Designing an antibody Fv against a DUF4160 protein

The target is a DUF4160 domain-containing protein from Bacteroidota: MPKLAIYKTLVFFLYAYDLSERMHVHVSNTKSRKGKSAKIWLDTLEVFEQGSLTSKEINTEVKLLEKYGPQIAKRITEFATEGKINVLHLS

The starting binder, numbered sequentially along each chain, is: VH: QVQLVESGGGLVKPGGSLRLSCAASGFTFSGYNMTWIRQAPGQGLEWVSYISANGNSIYYADSVKGRFTISRDNAKNSLFLQMNSLRVEDTAVYYCARFGVMWEIEVWGQGTTVTVSS VL: DIQMTQSPSSLSASVGDRVTITCRASQSEVDVLNWYQQKPGKAPKLLIYASDLLQSGVPSRFSGSGSGTDFTLTISSLQPEDFATYYCQQYGNPRSLTFGQGTRLEIK

Co-folded model of the target and the binder:
Amino acid sequence: MPKLAIYKTLVFFLYAYDLSERMHVHVSNTKSRKGKSAKIWLDTLEVFEQGSLTSKEINTEVKLLEKYGPQIAKRITEFATEGKINVLHLS
Amino acid sequence: QVQLVESGGGLVKPGGSLRLSCAASGFTFSGYNMTWIRQAPGQGLEWVSYISANGNSIYYADSVKGRFTISRDNAKNSLFLQMNSLRVEDTAVYYCARFGVMWEIEVWGQGTTVTVSS
Amino acid sequence: DIQMTQSPSSLSASVGDRVTITCRASQSEVDVLNWYQQKPGKAPKLLIYASDLLQSGVPSRFSGSGSGTDFTLTISSLQPEDFATYYCQQYGNPRSLTFGQGTRLEIK
């Protein structure tokens, strides 16, 4: 699964089959190895699956996407056309 | 045909209020984030406010915080900007605009003119 | 706050010229940038998004490049309809959506 961005223990990523769907991003917490990822629509920033992430983690993810959404969307597009990703390290 | 049409501009004295409207057509309005952008006479572009598709995320430029309120009515395909406590420096053409999926500003209305003067 | 500085502020050029306009961001977090064209009395029009992607319907003589803090818009062979004001714009940070001050491109 290609990584798009990293913020502390939160990892933003996609699956290749997601490229045929409305643009969204998966988010997981590396501290929770068995947890399900959250899923967030990148155009509206609506969380459509929370997975195993806490409400606090979801709020952090949404705020990061409000700031870095265009940069993450560009990486999705670059992966779809070129098969490569330069992982974005967020702060 | 994708279209945004602003209305509600006019002449107003300092301290007054105006409400701008933007009518959207030709696309599913409720699926798009929206913004207001203004341009003072002879000046560049200035971002004013943002509202998410579902209305739950709203941001303002520092120059308008506390005075302007952005809102939307998705059932009526409409975006609004309530402008209170208007100042001379708020004089501008106000554009309604739609974000694309990569948050580019891909669709602009024609603008509505707001003049704040004594 | 991210500040965007365009260079030059104004430019005179002839039809057929290669024109380059630059935009510099005050912080290195800006790695995705948009370019707009505005003609007098009209709303702006998107030319380039995400630094280097050409908007549908925009002629291929327009191109964008850059990353980090330095970005360029290039017109490879200037046409009469290209005389306008050009703006760069940063996004990806909703609290600091900013435009450059503009570059006015005039016919020589």

All structures and binding effects here are computed and await experimental confirmation.

With VH G31S and Y59F plus VL A50P and G92L, the binder is predicted to grip the target far worse. Originally, VH Y59 hydrogen-bonds to target E66 and the VL A50 backbone to target K74, while both glycines only graze the surface. Phenylalanine lacks the hydroxyl and proline constrains the backbone, so either bond could suffer, but the variant has no reliable pose to confirm this.

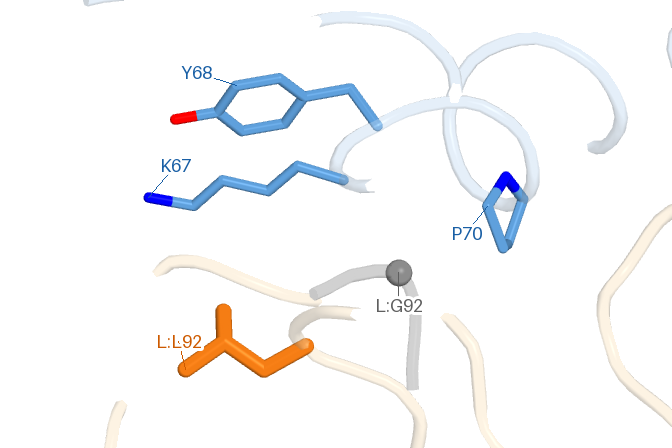
VL G92L is shown near target K67, Y68 and P70, with the old residue gray, the new one orange and the target blue. Each close-up shows one of several predicted models, with close polar atoms joined by dashes; the text goes by what most predictions agree on, which may be fewer bonds.

VH M102F and W103F move predicted binding up from the starting design. VH F102 rests against target A73 and K74, as methionine did. VH F103 keeps tryptophan's contact with target P70, but loses those with L45 and E66 and the hydrogen bond to the L42 backbone. VH V101 gains packing against target L42, while VH Y59 loses its packing against target E66. The rings may fit the helical surface better, though the contacts alone do not explain the gain. This variant becomes the current lead.

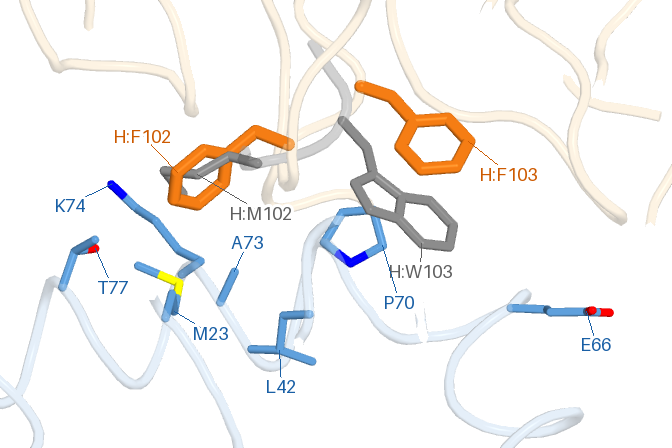
VH M102F and W103F are shown with target L42, E66, P70, A73 and K74.

VH F102E with VL A50W and R95N is modelled as a probable large impairment. In the lead, VH F102 lies against target A73 and K74, VL A50 bonds to that same lysine, and VL R95 meets target E66. The new contacts are uncertain, but a charge on a nonpolar patch or a bulky ring replacing alanine could be responsible.

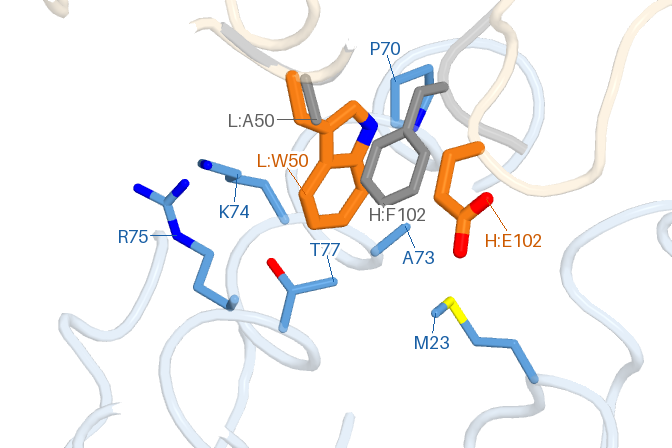
VH F102E and VL A50W are laid onto the earlier pose near target A73, K74 and T77.

Under VH V101F and VL D31E, D52W and R95I, the interface is expected to become much weaker. No dependable pose emerges. Phenylalanine may crowd the space VH V101 occupies between target L42, D43 and A73, and tryptophan cannot keep the salt bridge from VL D52 to target K74.

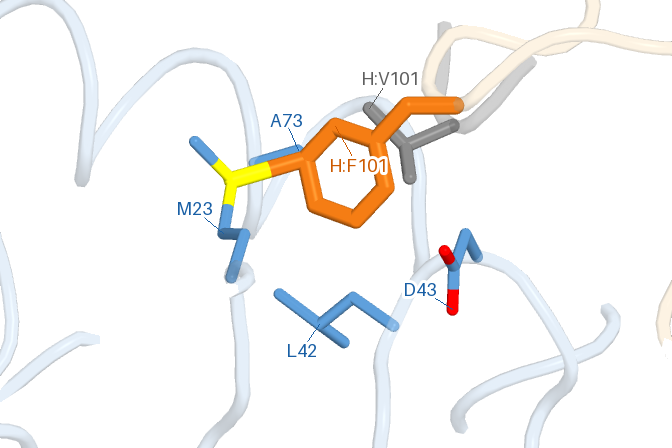
VH V101F is shown among target M23, L42, D43 and A73.

With VH Y59F and VL D31R, N93Y and P94A, the computed grip is far worse. The model cannot place this variant securely. Plausible costs are the missing hydroxyl for target E66 and the charge reversal at VL D31, which pairs with target R75 in the lead.

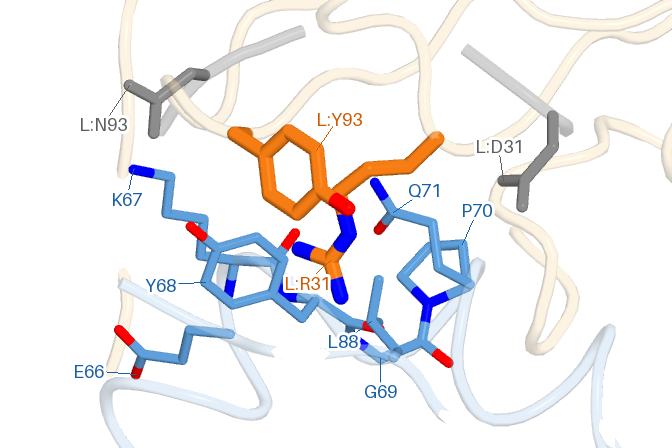
VL D31R and N93Y are laid onto the earlier pose near target K67, Y68 and Q71.

VH F102D and VL V32L send predicted binding far below that of the current lead. VL V32 sits against target P70, Q71 and K74, close to the patch covered by VH F102. Trading that ring for a short, charged side chain may be costly, but the pose is unresolved and this variant cannot separate the two replacements.

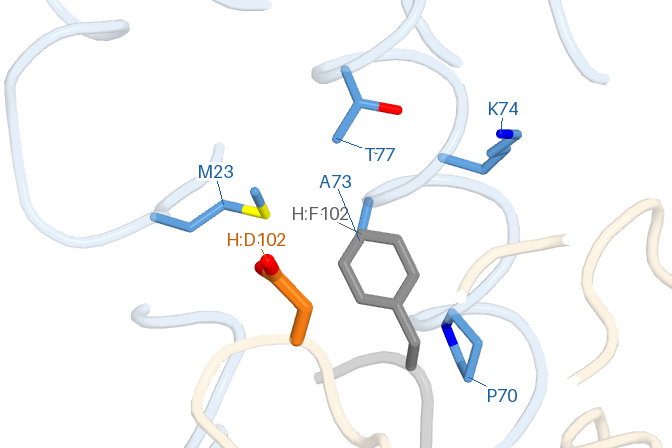
VH F102D is laid onto the earlier pose near target P70, A73 and K74.

VL G92E with P94V is a probable wash in the model. VL position 92 makes no lasting contact before or after, and valine loses proline's faint touch on target E66 and K67. Little changes at the interface, and neither replacement is kept.

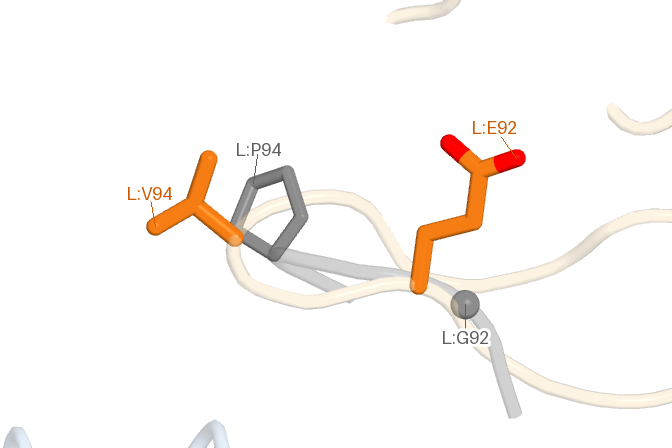
VL P94V and G92E are shown with no target residue close enough to draw.

Under VH Y32H and VL V32L, L53I and P94V, the interface is predicted to become stronger. VL L32 retains the contacts with target P70, Q71 and K74, suggesting that VH F102D drove the earlier loss. VL I53 leans on target K74, where leucine only brushed target T77. VL V94 now packs against target E66 and forms a backbone-to-backbone hydrogen bond with it, so its role seems to depend on context. VH position 32 still makes no steady contact.

Elsewhere, VH N54 gains a hydrogen bond and packing with target E46, and target E66 regains packing from VH Y59 while losing its bond to VH S57. No single replacement can take the credit, and all four enter the current lead.

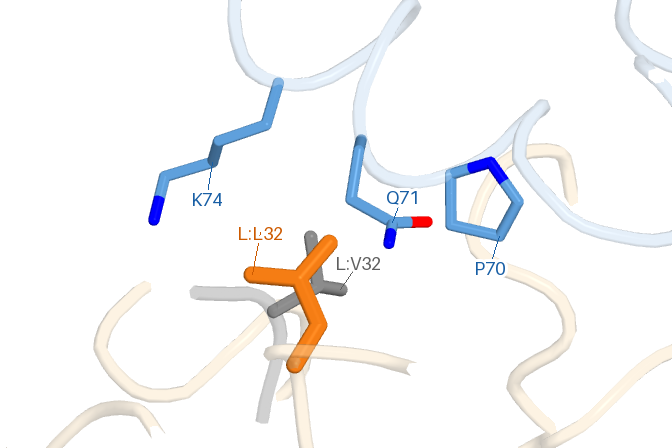
VL V32L is shown with target P70, Q71 and K74.

With VH Y59W and VL L32Y, D52G and I53W, the binder is expected to hold the target far less well. All three original VL residues contact target K74. Glycine removes the salt bridge and two large rings may crowd the lysine, although there is no trustworthy pose to check.

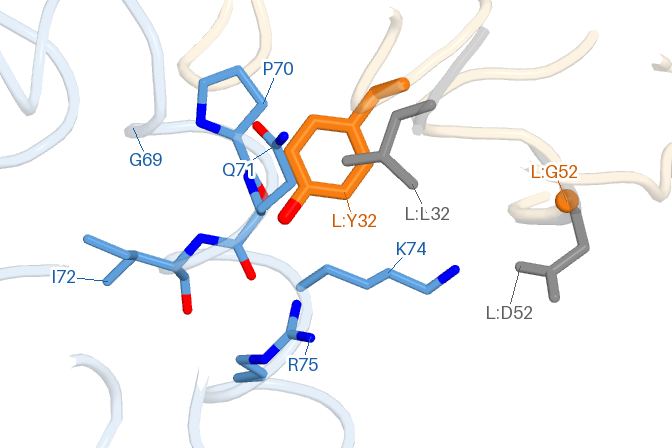
VL L32Y and D52G are laid onto the earlier pose near target P70, Q71 and K74.

VH Y59N and VL D52R bring computed binding sharply down from the current lead. The geometry is again uncertain. Asparagine may be too short to reach target E66 as tyrosine does, and arginine puts a like charge where aspartate paired with target K74.

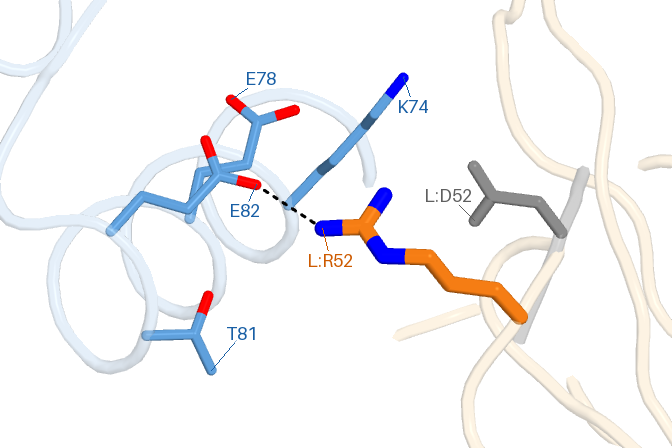
VL D52R is shown near target K74, E78, T81 and E82.

For VH N33A with VL D31I, Y91L and N93S, the prediction is a probable impairment. Hydrogen bonds to the target backbone disappear, from VH N33 to D43 and from VL Y91 to E66, though leucine still meets target P70. VL S93 only skims target K67, and VL position 31 stays marginal. VH N54 also releases target E46. New bonds from VH S57 and VL V30 apparently do not compensate.

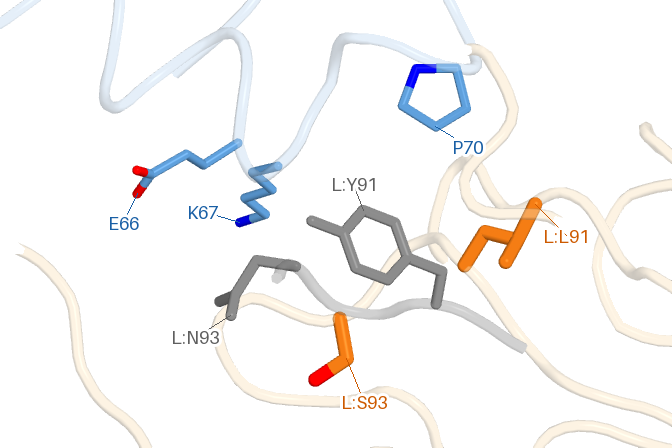
VL Y91L and N93S are shown with target E66, K67 and P70.

Under VL V30I, G92E and N93S, the modelled interface becomes stronger. Valine scarcely reached the target, whereas the larger VL I30 settles against target K67 and Y68. VL E29 gains a hydrogen bond and packing with that tyrosine, and VH F103 reaches target K67. Contacts at VL positions 92 and 93 are unchanged, so the added coverage of target Y68 is a plausible, unproven cause. All three replacements join the current lead.

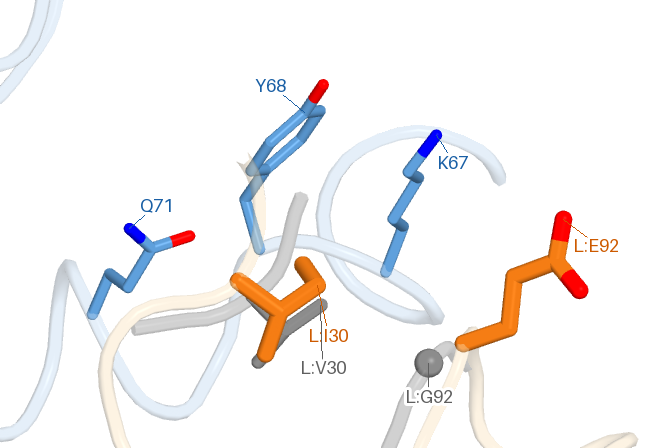
VL V30I and G92E are shown with target K67, Y68 and Q71.

With VH N54V, Y59Q and F103I plus VL S93Y, the predicted grip is worse. VH V54 and Q59 lose the hydrogen bonds to target E46 and E66. VH I103 reaches only target P70, where the ring also covered E66 and K67. VL Y93 stays against target K67, but the contacts with target Y68 vanish, and gains elsewhere seem insufficient.

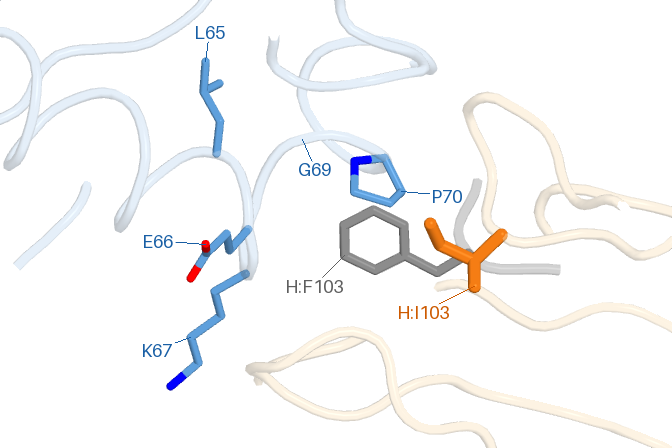
VH F103I is shown near target E66, K67 and P70.

VH N33Y, N54H and F102L with VL S93G take expected binding far below that of the current lead. The replaced asparagines bond to target D43 and E46, and the replaced ring spans target P70, A73 and K74. Disturbing these together may be too much, but without a credible pose the cause stays open.

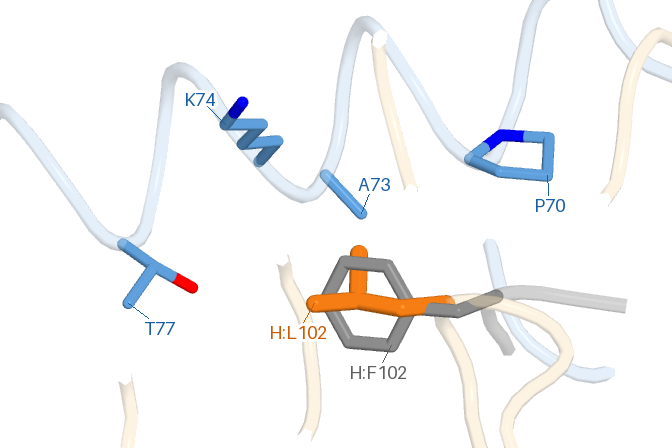
VH F102L is shown near target P70, A73, K74 and T77.

VH N33S, N54Y and Y59H with VL E92Q is computed to be a probable large impairment. The shorter VH S33 loses target D43 and T44, and VH H59 loses target E66. VH Y54 still lies against target E46 but forms no hydrogen bond, while VL position 92 remains peripheral. Packing around target K67 and Y68 also thins. Polarity alone seems inadequate without suitable reach.

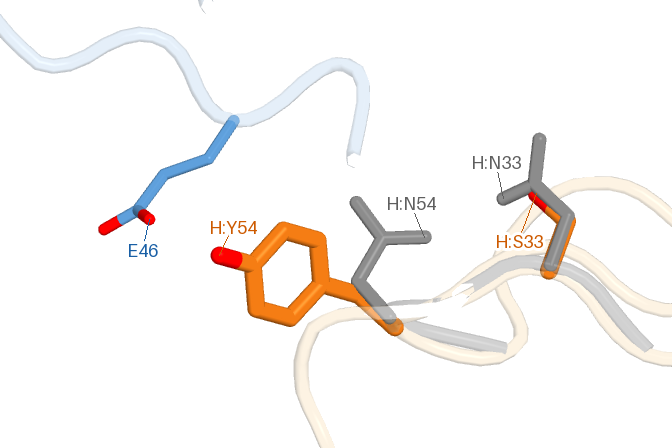
VH N54Y and N33S are shown with target E46, with the old binder laid onto the new pose.

The best design carries VH Y32H, M102F and W103F with VL V30I, V32L, L53I, G92E, N93S and P94V. Its interface is confidently modelled, and it is predicted to bind far better than the start.

Its sequence is: VH: QVQLVESGGGLVKPGGSLRLSCAASGFTFSGHNMTWIRQAPGQGLEWVSYISANGNSIYYADSVKGRFTISRDNAKNSLFLQMNSLRVEDTAVYYCARFGVFFEIEVWGQGTTVTVSS VL: DIQMTQSPSSLSASVGDRVTITCRASQSEIDLLNWYQQKPGKAPKLLIYASDILQSGVPSRFSGSGSGTDFTLTISSLQPEDFATYYCQQYESVRSLTFGQGTRLEIK

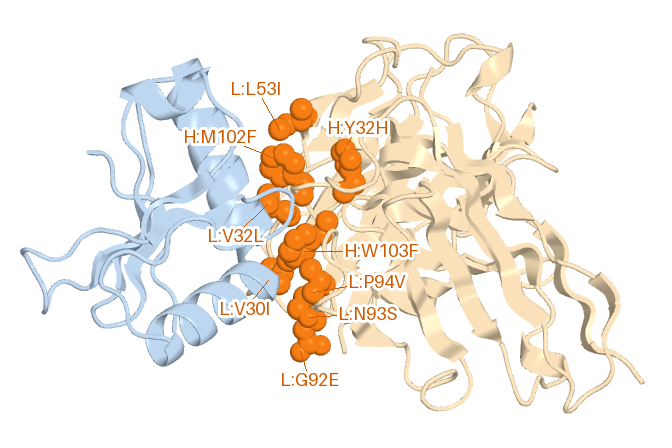
The final complex shows the target in pale blue, the binder in pale orange and the changed side chains as orange spheres.

The predictions favor nonpolar coverage of the target's helical surface from K67 to K74, with phenylalanine at VH 102 and 103, tyrosine at VL 91, and branched aliphatic side chains at VL 30, 32 and 53. Beside this patch, VH V101 meets target L42 and D43, and VL V94 meets target E66. They also favor well-placed polar partners: VH N33 for the target D43 backbone, VH N54 for target E46, VH Y59 for target E66, VL D31 for target Q71, and acidic VL E29 and D52 for target K67 and K74.

They disfavor acids at VH 102, extra bulk at VH 101 or VL 50, loss of the negative charge at VL 52, and every tested substitute for VH Y59. Because replacements always come in groups, each of these preferences remains an inference.